Q: The target is the integrase zinc-binding domain-containing protein of Elysia crispata, possibly just one domain of it.

Target sequence: MPVSAADIAAETKKDPTLAGVLQFTQNGWPSYVDEENLKPYFQRKEELTVESGVLQWGLRVIIPQKFRQRMLQELYENHQGMNKTKAIARSYVYWPNLDRDIETYGKRM

Starting nanobody, numbered sequentially along the chain: EVQLVESGGGLVQTGDSLRLSCAASGSNTENLPMAWFRQAPGKQRELVARVADILFNLYADFAKVRFTISRDTAKQTVYLQMSSLRPEDTAVYYCAVQRNGKDYWGQGTQVTVSS

In silico complex, binder last:
């Protein structure tokens, strides 16, 4: 079953990295961040939005860690090969190292 | 490479309905997420609604009850059905599509809601 917006919102508040990203996006970012996990989001901070607890980068939905494996499974369900899966994924979702995770998942199939 | 043309805007009265259209051309937008944004004078551009075939639709809180986003894949067209329009809905409405990590925007269509 597909991951719902409510599932994403609930998990985003619990995700160790994304809970912080959510708060910074809603309340303002500091001048710099030291934590490596936050840097990709800090670099994109001007393009991050929150709607109903769901983080987005542009039109891409930011997926919490817990759901990334399941998201990869859903992206591959159409049996489209690795390059096409990357193109589709880049249009719909974001998380750091998305392309590498797609490659790693595809090799196990 | 993707071109978006919005239409259907205009001057309407409070309580009216209006349907905006966004026709895509150039590259095929099938299976790409598409969205409507709006920008009122003196305000930041804000999401109205997002439609996607693989993931979920997403609506701004102000739009959840009164607006519906839909897509006609055969026509490469995305619609925004707006009902119960209010003066605060007055804005330029922009269509957007995300292709390969890049956002493409239309020119916008003006919606003006009078009292």
């Amino acid at each position: 079953m597909p991951v719902s917006a409510a599932d994403i919102a609930a998990e985003t508040k619990k995700d160790p990295t994304l809970a912080g990203v959510l708060q910074f996006t809603q309340n303002g970012w500091p001048s710099y961040v030291d934590e490596e996990n936050l840097k990709p989001y800090f670099q994109r901070k001007e393009e991050l939005t929150v709607e109903s607890g769901v983080l987005q980068w542009g039109l891409r939905v930011i997926i919490p860690q817990k759901f990334r494996q399941r998201m990869l499974q859903e992206l591959y369900e159409n049996h489209q090969g690795m390059n096409k899966t990357k193109a589709i994924a880049r249009s719909y979702v974001y998380w750091p190292n998305l392309d590498r995770d797609i490659e790693t998942y595809g090799k196990r199939m | 490479e993707v071109q978006l043309v919005e239409s259907g805007g205009g001057l309407v009265q409070t309580g009216d309905s209006l349907r905006l259209s966004c026709a895509a051309s150039g590259s095929n937008t099938e299976n790409l997420p598409m969205a409507w944004f709006r920008q009122a004078p003196g305000k930041q551009r804000e999401l109205v609604a997002r439609v996607a075939d693989i993931l979920f639709n997403l609506y701004a809180d102000f739009a959840k009850v009164r607006f519906t986003i839909s897509r006609d894949t055969a026509k490469q067209t995305v619609y925004l059905q707006m009902s119960s329009l209010r003066p605060e809905d007055t804005a330029v409405y922009y269509c957007a599509v995300q292709r390969n990590g890049k956002d493409y925007w239309g020119q916008g269509t003006q919606v003006t809601v009078s009292s």

A: All structures and binding outcomes here are computed predictions, not laboratory measurements.

Q: What does R50S/Y59F do to the starting nanobody?

A: Computed binding drops sharply, with no reliable pose. R50 in CDR2 hydrogen-bonds to the backbone of target L59, while binder Y59 only grazes target E51 and S52. Serine's shorter reach is the likelier problem, though the edits are not separated.

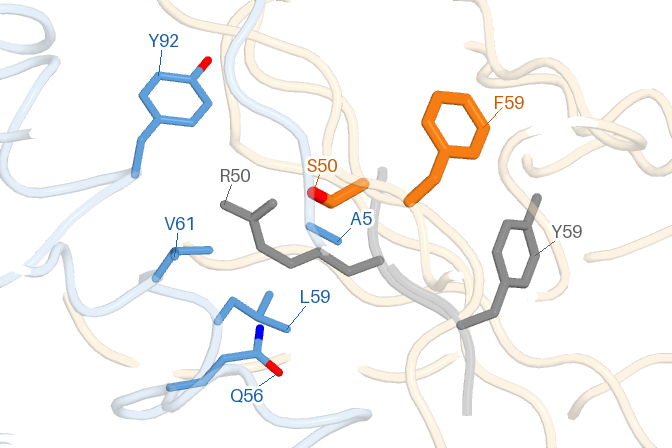
R50S/Y59F near target Q56, L59 and V61, with old side chains gray, new ones orange and target residues blue. Dashes in these pictures mark polar contacts in a single prediction; the text counts only contacts that most of the models share.

Q: And V97Y/G101S, in CDR3?

A: It scores level with the start, which remains the incumbent. Both positions are peripheral: valine and tyrosine alike brush target L59, and S101 skims target R60, where glycine skims R60 and R90.

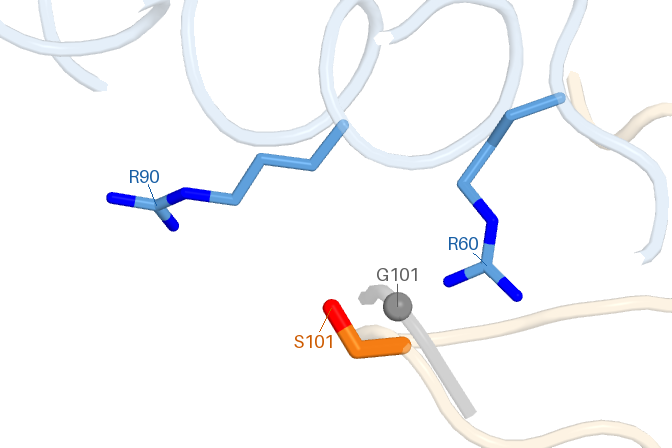
G101S beside target R60 and R90.

Q: What about R50I/F56S/L58Y, all in CDR2?

A: It scores far below the incumbent and cannot be placed confidently. Isoleucine cannot supply R50's hydrogen bond, and serine lacks the ring that F56 lays against target S4, A5, I8 and V61. Tyrosine also adds bulk where L58 meets target Q56. Any of these could contribute.

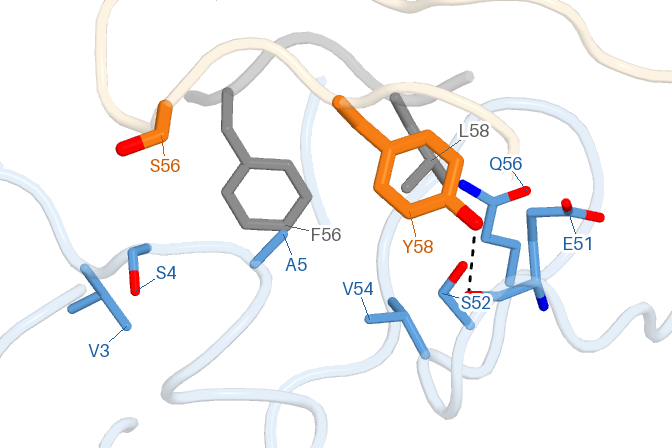
F56S/L58Y near target S4, A5, V54 and Q56.

Q: How does I54F/G101S fare?

A: Computed binding goes up, making this the incumbent. In CDR2, I54 packs only against target Y92, whereas F54 also reaches helical M71, E74 and L75. The larger ring plausibly covers more of this mostly nonpolar patch. S101 still just skims target R60, so F54 is the likelier cause, although it is not tried alone.

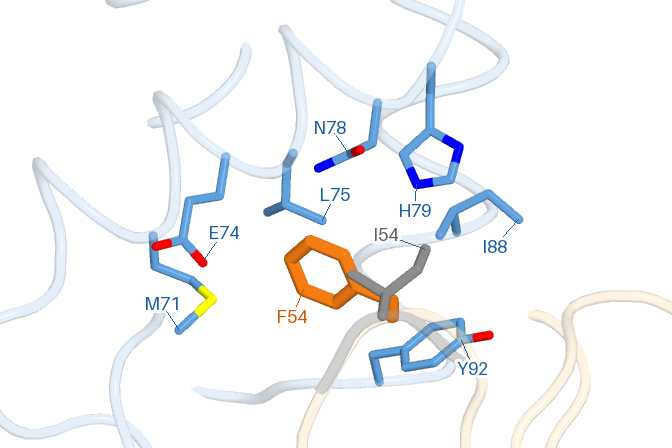
I54F among target M71, E74, L75 and Y92.

Q: What comes of E30S/P33A/N100G?

A: It scores below the incumbent. In CDR1, P33 rests on target S91 and Y92, but alanine keeps only Y92. In CDR3, position 100 switches its backbone hydrogen bond from target S91 to R60. Position 30 has no lasting contact either way. Losing hold of S91 may be the cost.

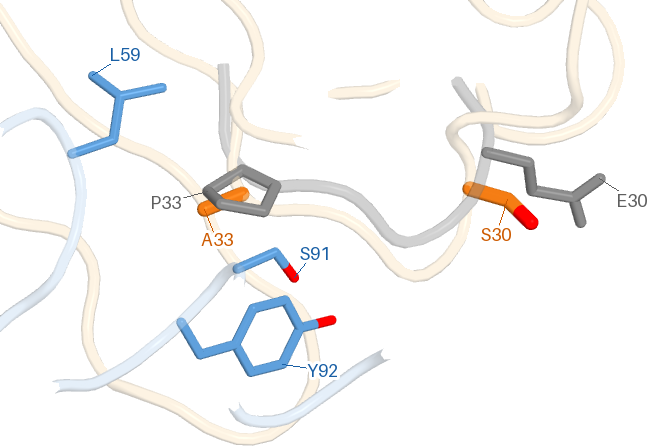
P33A/E30S, with target L59, S91 and Y92.

Q: And L32Y/P33A/F56P?

A: Computed binding falls steeply, and no dependable pose emerges. L32 in CDR1 only grazes target S91 and Y92, but P33 and F56 both pack against the target. Proline removes F56's aromatic surface and may distort CDR2, though blame cannot be assigned.

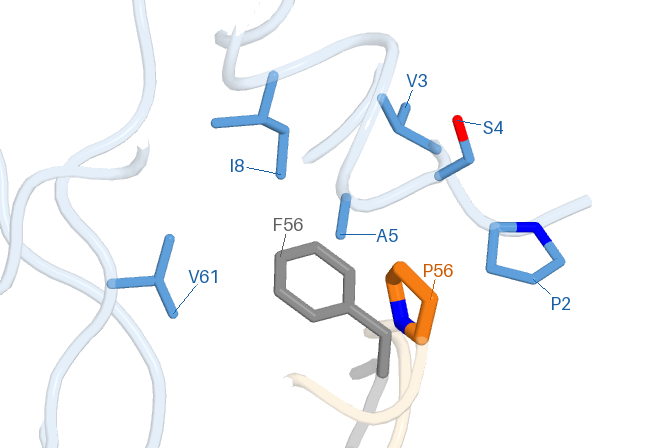
F56P near target S4, A5, I8 and V61.

Q: What happens with N31A/F56P?

A: This lands far below the incumbent, without a trustworthy pose. N31 in CDR1 hydrogen-bonds to target Y92 through backbone, which alanine could in principle preserve. That points toward F56P.

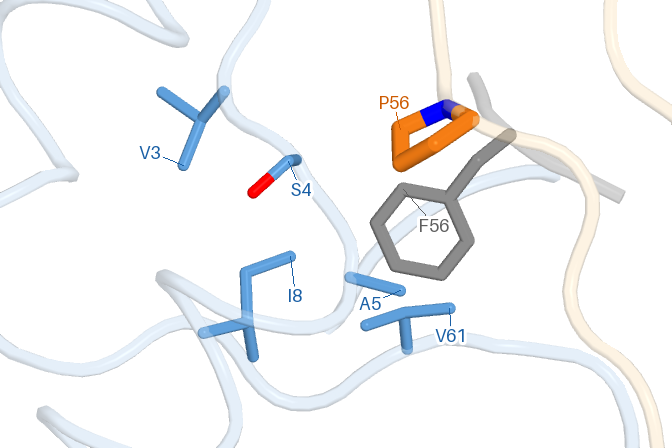
F56P beside target V3, A5, I8 and V61.

Q: How about P33S/S101D?

A: Computed binding goes down. D101 forms a salt bridge with target R60, and binder N31 gains packing on target I88. However, S33 keeps only target Y92, losing S91, and binder F54 slips off target E74. The lost packing seems to outweigh the new charge pair.

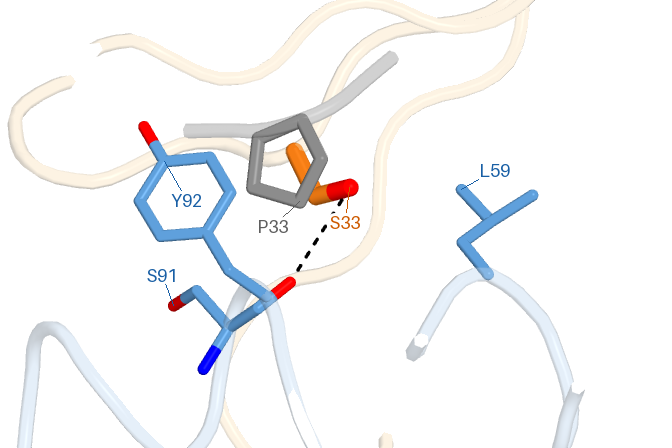
P33S against target L59, S91 and Y92.

Q: What does D53A/L58R do in CDR2?

A: It scores well below the incumbent, a large drop with no credible pose. D53 hardly meets target Y92, while L58 packs against target E51 and Q56 on the strands. Arginine might be expected to pair with E51, but it may fit poorly where compact leucine sits. D53A could also matter.

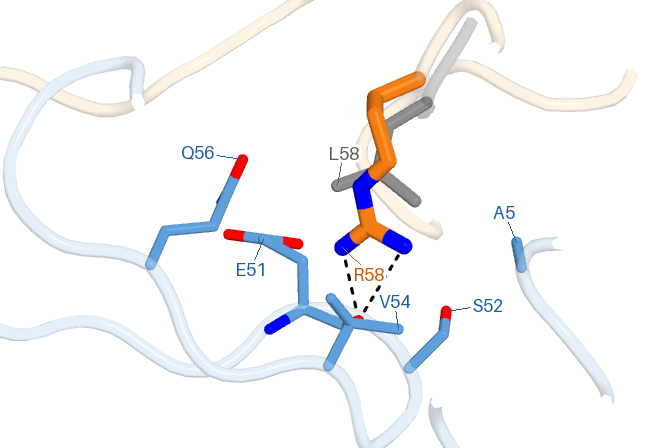
L58R near target E51, V54 and Q56.

Q: And N31T/F56P?

A: Computed binding plunges, and the pose is uncertain. Threonine could also keep N31's backbone bond to target Y92. Proline at 56 is common to three large drops, which implicates it without isolating it.

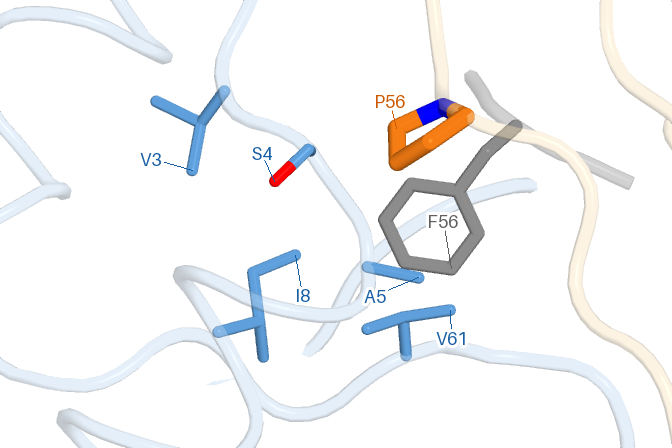
F56P facing target S4, A5, I8 and V61.

Q: Where does D53Y/L55K/Q98L land?

A: Far below the incumbent, with no reliable placement. Lysine brings charge to where L55 in CDR2 touches nonpolar target V61 and M71. Q98 in CDR3 packs on target L59, R60 and S91 and hydrogen-bonds to R60, which leucine's side chain cannot do. Tyrosine adds bulk at 53, and the effects cannot be untangled.

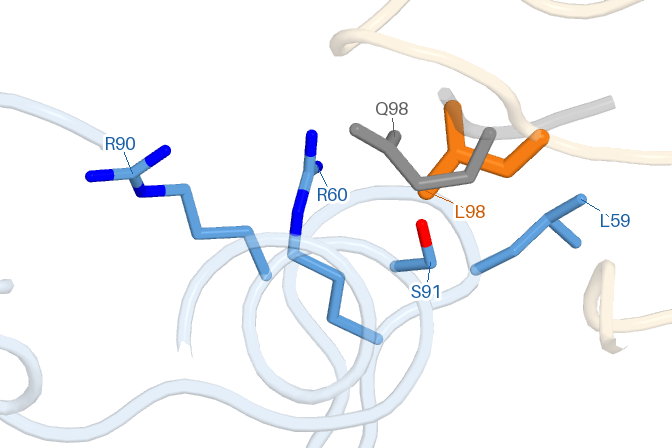
Q98L among target L59, R60 and S91.

Q: What about D53S alone?

A: Computed binding is essentially unchanged, so the incumbent stays. Serine hydrogen-bonds to target Y92, which aspartate only brushes. The aspartate appears dispensable, and an extra hydrogen bond need not bring a gain.

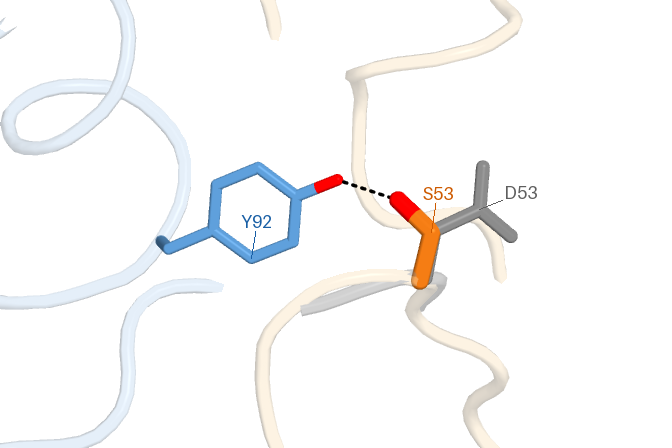
D53S next to target Y92.

Q: How does R50Y/F54D turn out?

A: It scores far below the incumbent and yields no convincing pose. Tyrosine replaces the arginine that bonds to target L59's backbone. Aspartate puts a negative charge beside target E74 and gives up the ring that covers M71, L75 and Y92. Either could be damaging.

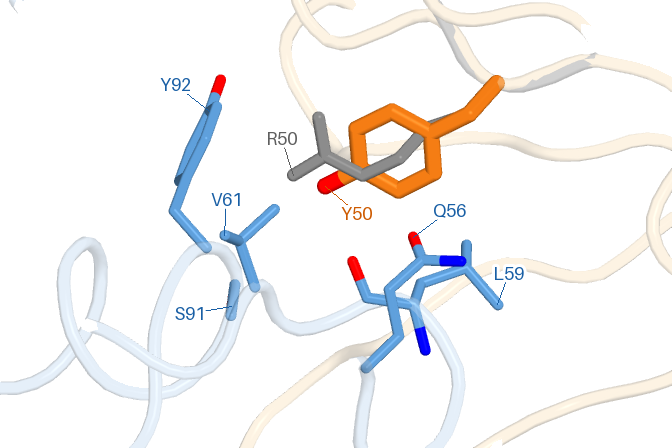
R50Y laid onto the earlier design's pose, near target Q56, L59 and Y92.

Q: And N100G by itself?

A: Computed binding goes up, and this becomes the incumbent. N100 makes a backbone hydrogen bond with target S91, while G100 makes them with both S91 and R60. Glycine's flexibility may let CDR3 settle closer. This also suggests that the drop with E30S/P33A/N100G comes from the accompanying edits.

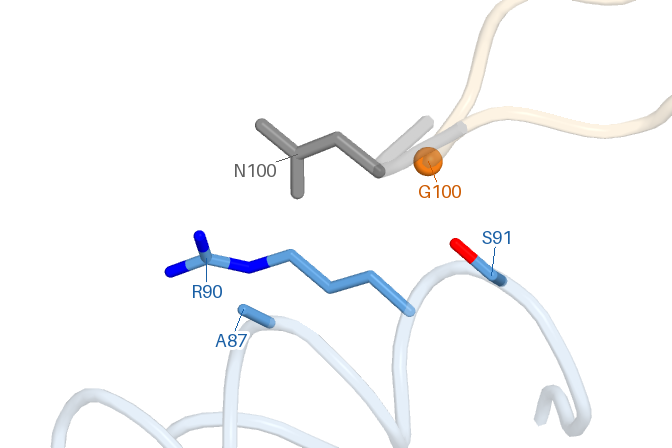
N100G near target A87, R90 and S91.

Q: What follows from E30S/L32Y/K102S?

A: It scores above the incumbent and replaces it. Y32 packs on target S91, which leucine only grazes, while positions 30 and 102 make no steady contact before or after. Binder D61 loses a backbone bond to target E51 but also escapes its like charge, and binder Q98 loses a bond to target L59's backbone. The new packing and eased repulsion may explain the gain, though no edit is isolated.

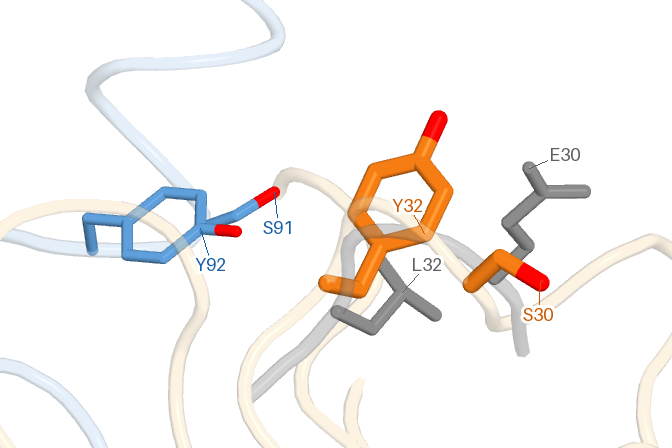
L32Y/E30S, with target S91 and Y92.

Q: What does P33T do?

A: Computed binding goes down. Threonine packs on target L59 instead of S91 and Y92, and the interface shifts. Binder R50 gains a bond to target Q56, and binder L58 and A60 meet target E51. Meanwhile binder A35, L58 and K64 lose target L59, Q56 and S52, respectively. Alanine, serine and threonine at 33 all lose S91, suggesting that proline's rigid ring seats CDR1 there.

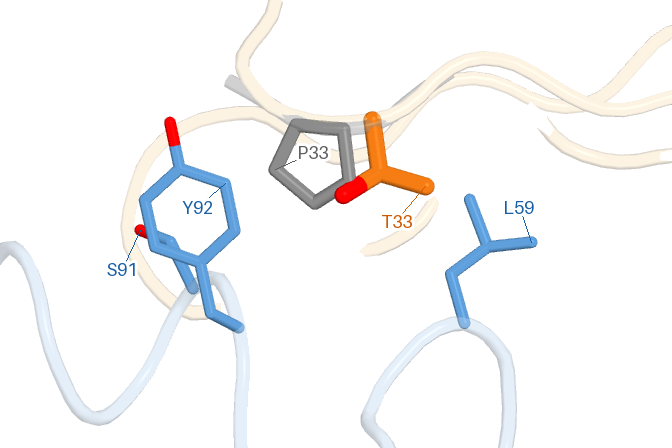
P33T beside target L59, S91 and Y92.

Q: And Y32S/F54G/G100L?

A: It scores far below the incumbent, with no dependable pose. The edits remove the rings that meet target S91 and the M71, E74, L75 and Y92 patch. Leucine may also hinder the backbone bond from position 100 to target S91. Their separate shares are unknown.

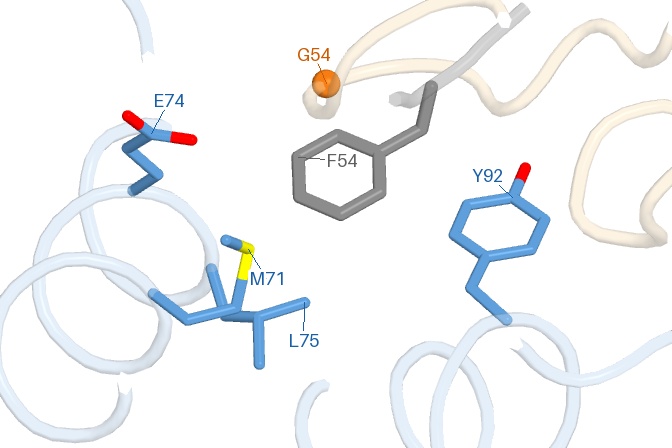
F54G near target M71, E74, L75 and Y92.

Q: Which design is best overall?

A: The one carrying E30S/L32Y/I54F/N100G/G101S/K102S. It scores far above the start, and its predicted interface is moderately confident.

Final sequence: EVQLVESGGGLVQTGDSLRLSCAASGSNTSNYPMAWFRQAPGKQRELVARVADFLFNLYADFAKVRFTISRDTAKQTVYLQMSSLRPEDTAVYYCAVQRGSSDYWGQGTQVTVSS

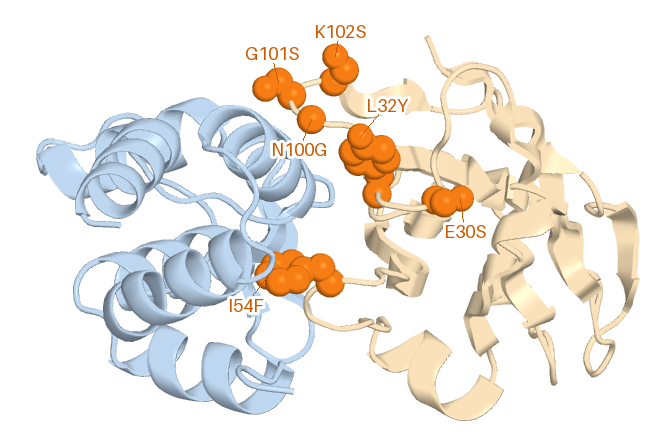
The whole final complex, with the target pale blue, the binder pale orange and side chains differing from the start as orange spheres.

Q: What does this target want from a binder?

A: The predictions favor large nonpolar side chains in CDR2: F54 on target M71, E74, L75 and Y92, L55 on target V61 and M71, and F56 on the patch around target A5, I8 and V61. Around target S91 and Y92, they favor rigid P33, aromatic Y32 and flexible G100, with N31 bonding through backbone.

They also favor keeping R50 for its reach to target L59's backbone, Q98 against target L59, R60 and S91, and L58 against target V54 and Q56. In the framework, F37 covers target L59, L47 meets target E51, and D61 and K64 bond to target S52, though these positions are never varied.

The predictions argue against replacing P33 or R50, shrinking the aromatic rings, placing proline at 56, or adding charge at 54, 55 or 58. Apart from P33T, that evidence comes from combined edits. Serine at 53 and tyrosine at 97 appear tolerated, and a new salt bridge or hydrogen bond is no guarantee that computed binding goes up.